Minibinder variants against ribose-5-phosphate isomerase

The target is ribose-5-phosphate isomerase from the Patescibacteria group.

Target sequence: MKVYLAADHGGFNLKEALKAYLQTQGYEVLDEGAHKLEPTDDYPDFMYPAAQKVAADMDSRGIFFCRSGAGAAIVANKVKGVRAVVARSVEDATHAREHNDANVVALSSDSLMAEQARDIIATFLATSFSGEDRHLRRLKKIMKIEEGA

Starting binder sequence: MITIRSKKGDLEAVYDPELEVVKFIKDGKVFNFVTVEFFLKMNEEDIRKKLKNQLEVNLRAEEEGKSKVPFKTEEDLEIIVELALKALEEVKKQ

Every structure and binding outcome described here is computed, not measured.

Variant 1. If V30Q+F33Y+Q54D were built, would it beat the starting design at binding the target? Result: Probably not; it is predicted to fall short. Binder Gln30 keeps valine's contact with target Gly131, and Tyr33 adds a hydrogen bond to target Asp101. Binder Asp54, however, loses glutamine's hydrogen bond to target Ser128 and sits near the target's similarly charged Asp59. Repulsion may contribute, but the replacements cannot be judged separately here. The start remains the working design.

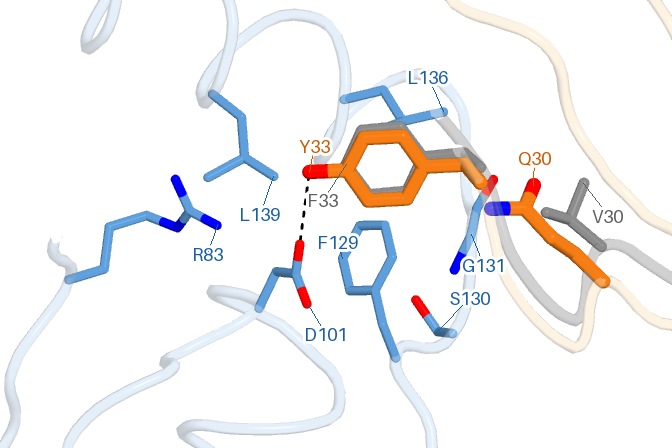
F33Y and V30Q near target Asp101, Phe129, Gly131 and Leu136, with old side chains in gray, new ones in orange and target residues in blue. Only one of the repeated predictions is pictured each time, with dashes for its possible hydrogen bonds; some don't hold up in repeat predictions, and the text doesn't count them.

Variant 2. Which way does affinity for the target move with K66W? Result: Sharply downward, by prediction. In the working design, loop residue Lys66 hydrogen-bonds to target Thr127. The variant cannot be placed reliably on the target, so its contacts are unknown; a bulky indole may be a poor substitute for a flexible, polar side chain.

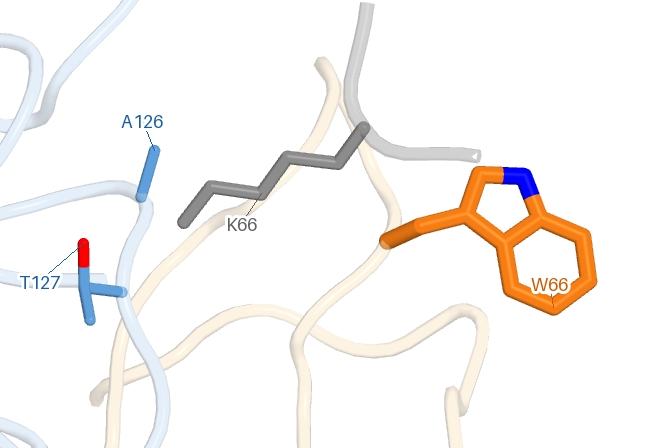
K66W laid onto the earlier design's pose, beside target Ala126 and Thr127.

Variant 3. Would the binder bind better or worse after V30T+Q54T+R60V? Result: Far worse, the prediction says. Beforehand, binder Val30 touches target Gly131, binder Gln54 hydrogen-bonds to target Ser128, and binder Arg60 hydrogen-bonds to target Tyr27 and the Gln25 backbone. No dependable complex emerges for the variant. The shorter side chains at 54 and 60 may not reach these partners, though no single replacement can be blamed.

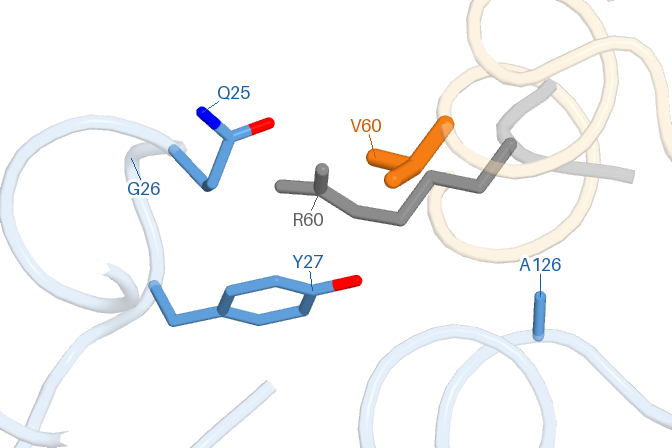
R60V beside target Gln25, Gly26, Tyr27 and Ala126.

Variant 4. Would a variant with R60A outdo the working design at binding? Result: Probably not; it is expected to fall far short. Arg60, on the binder's second helix, lies against target Tyr27 and Ala126 in addition to making its hydrogen bonds. With alanine, the binding arrangement becomes uncertain. This replacement is isolated, which suggests that arginine's reach and polar tip matter in their own right.

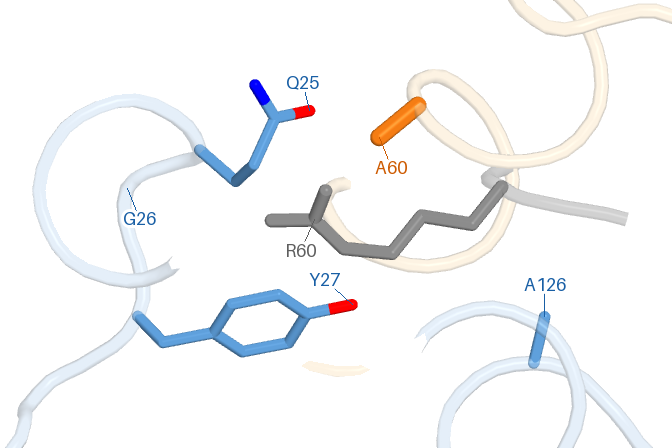
R60A beside target Gln25, Gly26, Tyr27 and Ala126.

Variant 5. In which direction does affinity move with F33Y alone? Result: Upward, by a large predicted margin. On the binder's fourth strand, the ring still rests against target Asp101, Phe129 and Leu136, and its new hydroxyl hydrogen-bonds to Asp101. Elsewhere, binder Glu20, Val34 and Asn58 gain contacts with target Lys140, Met58 and Ser128, respectively, while some others disappear, including the salt bridge from binder Lys49 to target Asp57. Adding a polar bond while preserving aromatic packing plausibly explains the gain, and implies that variant 1 suffers from V30Q, Q54D or both. F33Y enters the working design.

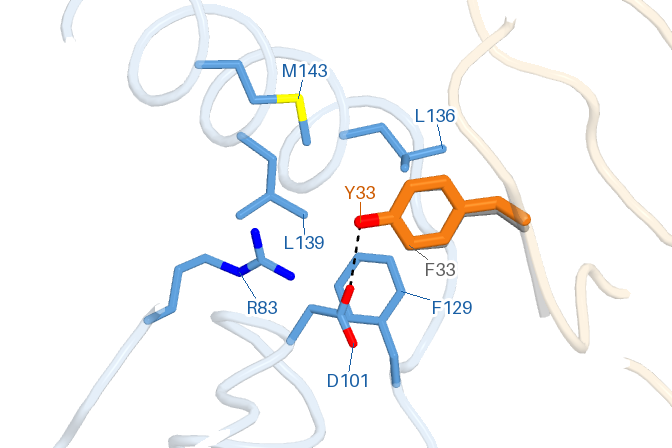
F33Y among target Arg83, Asp101, Phe129 and Leu136.

Variant 6. Is binding better or worse after E37R? Result: Much worse, as computed. Glu37, on the binder's first helix, lies near target Glu147, so a positive charge might seem a natural fit. Yet the variant has no trustworthy placement on the target, and the contacts do not explain why.

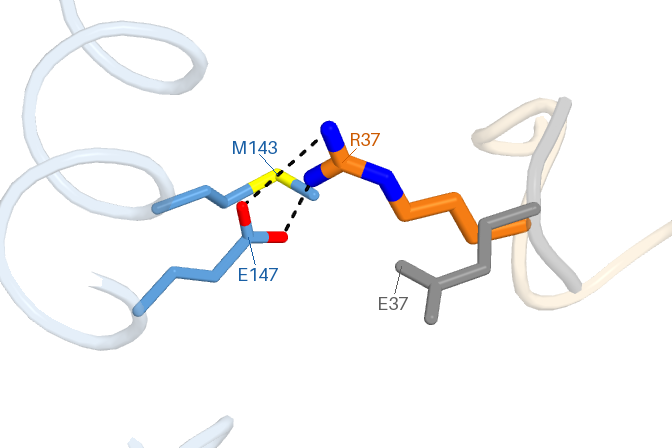
E37R near target Met143 and Glu147.

Variant 7. Assuming V34Y were made, would it bind more tightly than the working design? Result: Probably not; predicted binding is far weaker. Like valine, binder Tyr34 touches target Met58, and it adds a hydrogen bond to target Asp59. Other contacts shift: binder Tyr33 and Thr35 meet target Met58, binder Met42 leaves it, and binder Glu20 leaves target Lys140. The larger ring may disturb the surrounding fit more than its new bond can repay.

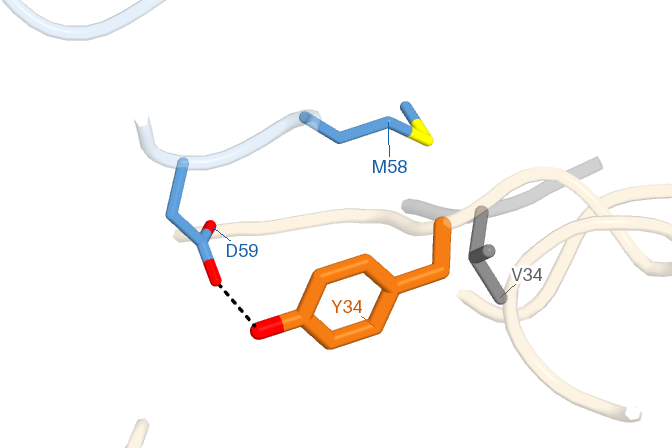
V34Y beside target Met58 and Asp59.

Variant 8. Where does affinity go with L19Y? Result: Steeply downward in the prediction. Leu19 sits in a binder loop against the target helix bearing Asp133, Leu136 and Arg137. Tyrosine touches the same residues, so the contacts leave the drop unexplained. Its long, flat ring may simply fit this surface less well.

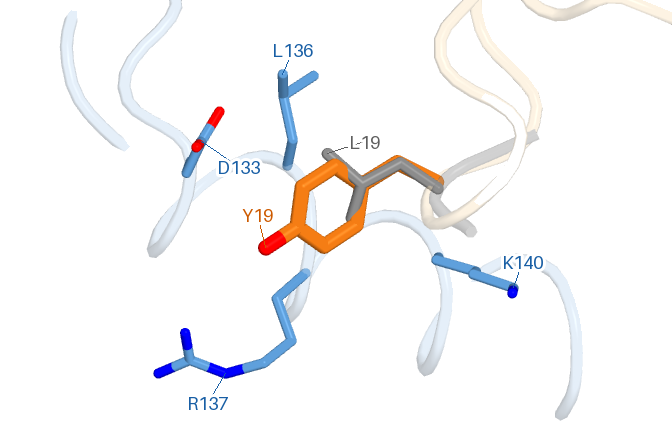
L19Y beside target Asp133, Leu136, Arg137 and Lys140.

Variant 9. After V57R, would the binder grip the target more tightly or less? Result: Less tightly, according to the prediction. Val57, on the binder's second helix, rests against target Ala126. Arginine touches target Met1 instead and comes close to target Arg61. Exchanging a compact nonpolar contact for neighboring positive charges is a likely cost.

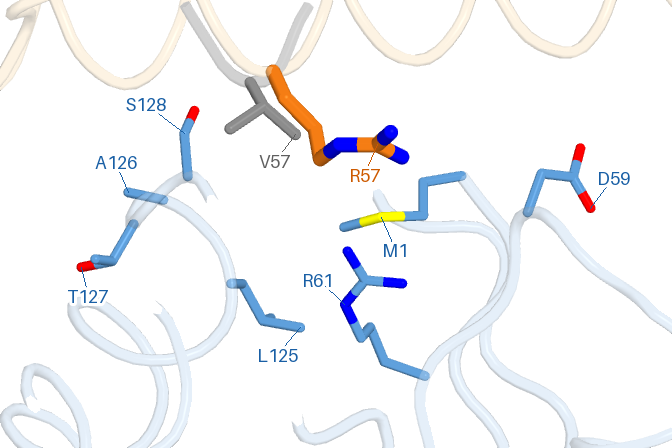
V57R among target Met1, Asp59, Arg61 and Ala126.

Variant 10. If L19I were built, would it outperform the working design? Result: Probably not; it is expected to bind less well. Binder Ile19 keeps leucine's contact with target Leu136 but trades target Asp133 and Arg137 for Lys140, which binder Glu20 no longer touches. Isoleucine branches closer to the backbone, so shape seems to matter here beyond hydrophobicity.

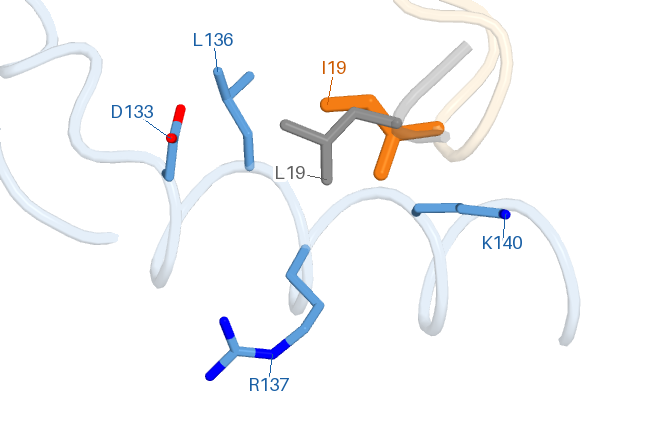
L19I beside target Asp133, Leu136, Arg137 and Lys140.

Variant 11. Which way does F38R shift affinity? Result: Upward, by prediction. On the binder's first helix, both phenylalanine and arginine lie against target Met58, so the contacts offer no clear cause. Arginine's carbon chain may preserve the packing while its charged end suits the surrounding water. F38R joins F33Y in the working design.

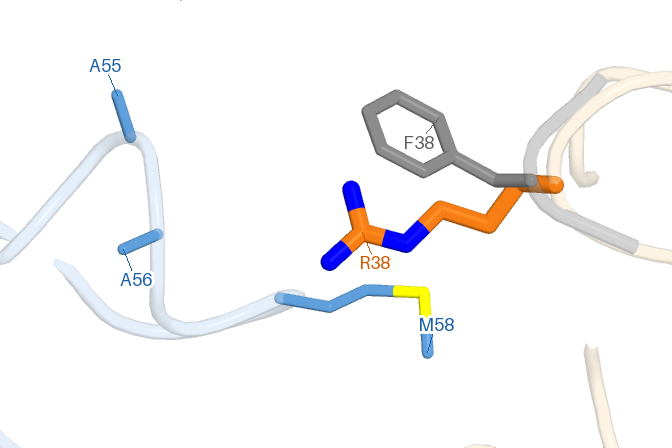
F38R near target Ala55, Ala56 and Met58.

Variant 12. Does the binder hold the target better or worse with N58Y? Result: Far worse, as modelled. Asn58, on the binder's second helix, hydrogen-bonds to target Ser128. Tyrosine still touches that serine but loses the bond, suggesting that a small polar side chain suits this spot better than a bulky ring.

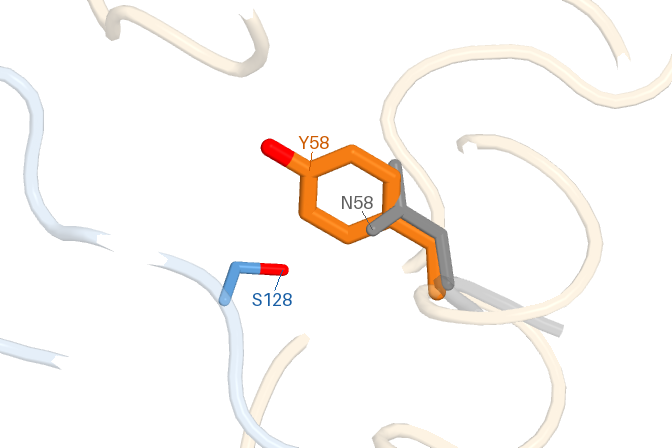
N58Y beside target Ser128.

Variant 13. Would a D16A variant beat the working design at binding? Result: Probably not; they are predicted to be about even. Asp16, on the binder's second strand, sits near target Asp133, whereas alanine makes no lasting contact with the target. The proximity of those negative charges apparently costs little. The working design keeps Asp16.

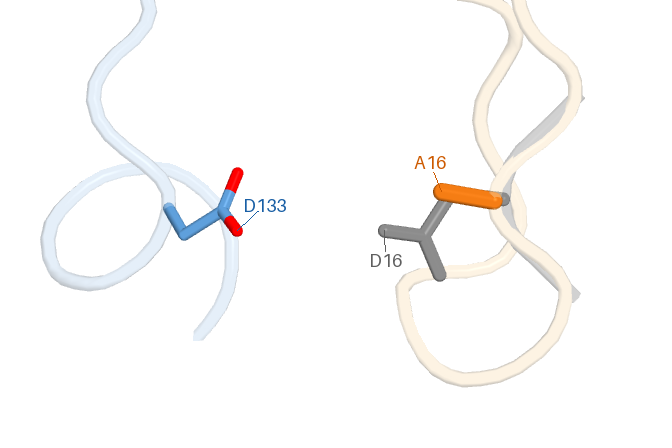
D16A near target Asp133.

Variant 14. In which direction does R38P take affinity? Result: Far downward, the computation indicates. Binder Arg38 leans on target Met58, but the proline variant has no reliable bound arrangement. Proline lacks a backbone amide hydrogen and restricts backbone shape, so it may distort the binder's first helix.

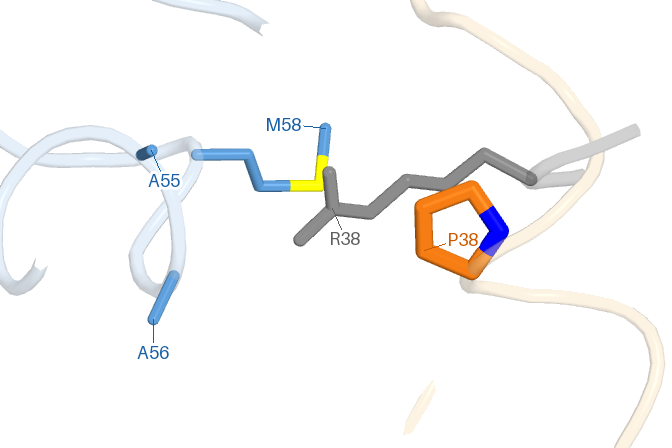
R38P near target Ala55, Ala56 and Met58.

Variant 15. With Arg38 now in the binder, would binding be better or worse after L19I? Result: Worse again, by prediction. Binder Ile19 once more touches target Leu136 and Lys140, giving up leucine's contacts with target Asp133 and Arg137. Together with L19Y, this points to a preference for leucine's particular shape.

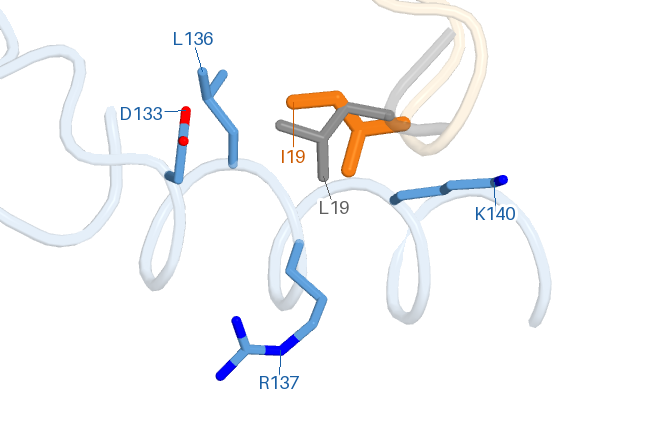
L19I with target Asp133, Leu136, Arg137 and Lys140.

Variant 16. Assuming E37K+E64M+K68E were built, would it bind better than the working design? Result: Most likely yes, the prediction says. On the binder's second helix, Glu64 only grazes target Ala122 and Ala126, while Met64 settles against target Ala122 and Thr123. Binder Lys37 brushes target Glu147, where Glu37 at this stage has no lasting contact, and binder position 68 has no steady partner either way. Among other shifts, binder Lys49 regains its salt bridge to target Asp57, and binder Asn58 loses its bond to target Ser128. Methionine's nonpolar packing is a plausible contributor, but the credit cannot be divided. All three replacements enter the working design.

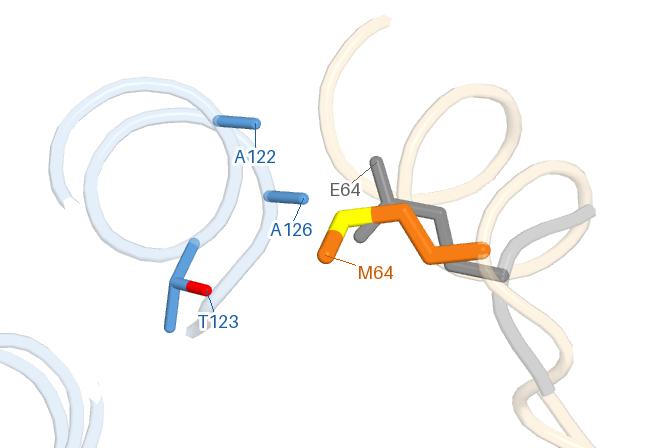
E64M beside target Ala122, Thr123 and Ala126.

Variant 17. Which way does affinity move with R60F? Result: Sharply downward, as computed. Binder Phe60 still lies against target Tyr27 but loses arginine's hydrogen bond to the target's Gln25 backbone and its contact with Ala126. Binder Met42 and Lys50 also part from target Met58. As with alanine, a nonpolar side chain seems unable to replace arginine's combination of reach and hydrogen bonding.

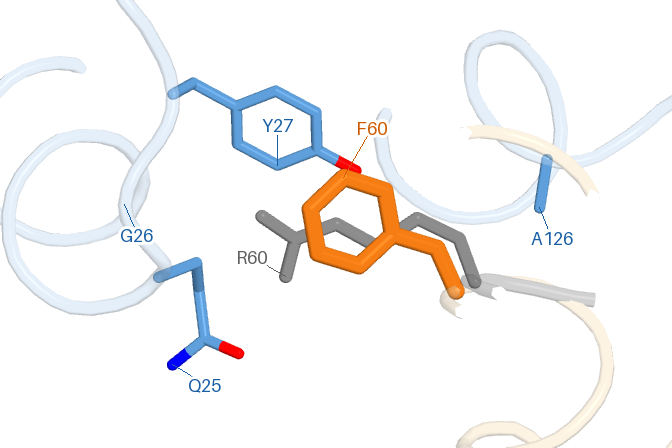
R60F beside target Gln25, Gly26, Tyr27 and Ala126.

Variant 18. Would the binder bind better or worse after A61L? Result: Much worse, in the prediction. Both side chains touch target Ala126 from the binder's second helix. With leucine, binder Val57 loses that same partner and binder Gln54 loses its bond to target Ser128, although new contacts include a salt bridge from binder Lys37 to target Glu147. The extra bulk may nudge the helix out of position.

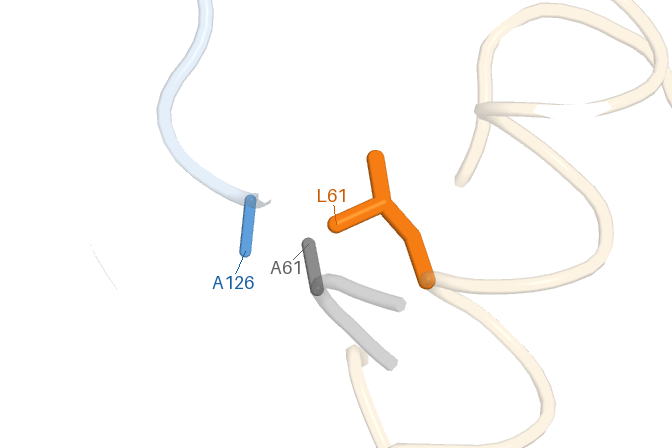
A61L beside target Ala126.

The best design overall is variant 16, which carries F33Y+E37K+F38R+E64M+K68E. It is predicted to bind far better than the start, and its interface is modelled with confidence.

Final binder sequence: MITIRSKKGDLEAVYDPELEVVKFIKDGKVFNYVTVKRFLKMNEEDIRKKLKNQLEVNLRAEEMGKSEVPFKTEEDLEIIVELALKALEEVKKQ

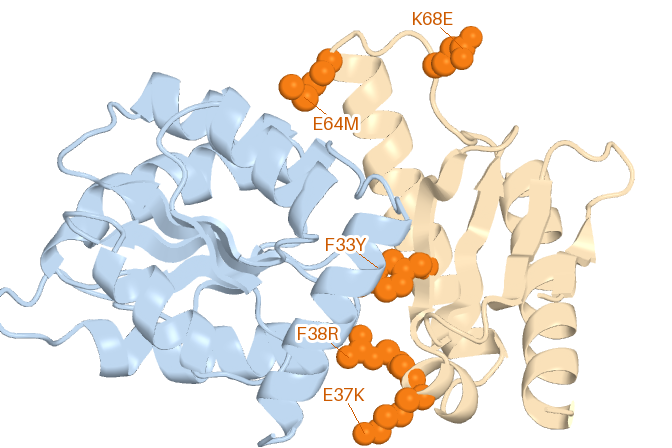
The whole final complex, with the target in pale blue, the binder in pale orange and side chains that differ from the start as orange spheres.

What does this target want from a binder? The predictions favor tyrosine at binder position 33, lying against target Phe129 and Leu136 while hydrogen-bonding to Asp101. They favor arginine at 60, reaching the target's Gln25 backbone and Tyr27, and leucine at 19, against the target helix around Leu136. Near target Ala126, they prefer the binder's compact Val57 and Ala61, and near target Ser128 the binder's polar Asn58 and probably Gln54. Beside target Met58, binder Val34 does better than tyrosine, and Arg38 better than phenylalanine. Binder Lys37, Met64 and Glu68 are supported only as a set.

The predictions argue against the bulkier replacements tried at binder positions 19, 34, 57, 58, 61 and 66, as well as isoleucine at 19, arginine at 37, proline at 38 and nonpolar side chains at 60. Overall, they favor a new polar bond where the side chain keeps nearly the same shape, and give little reason to remove a like charge for its own sake.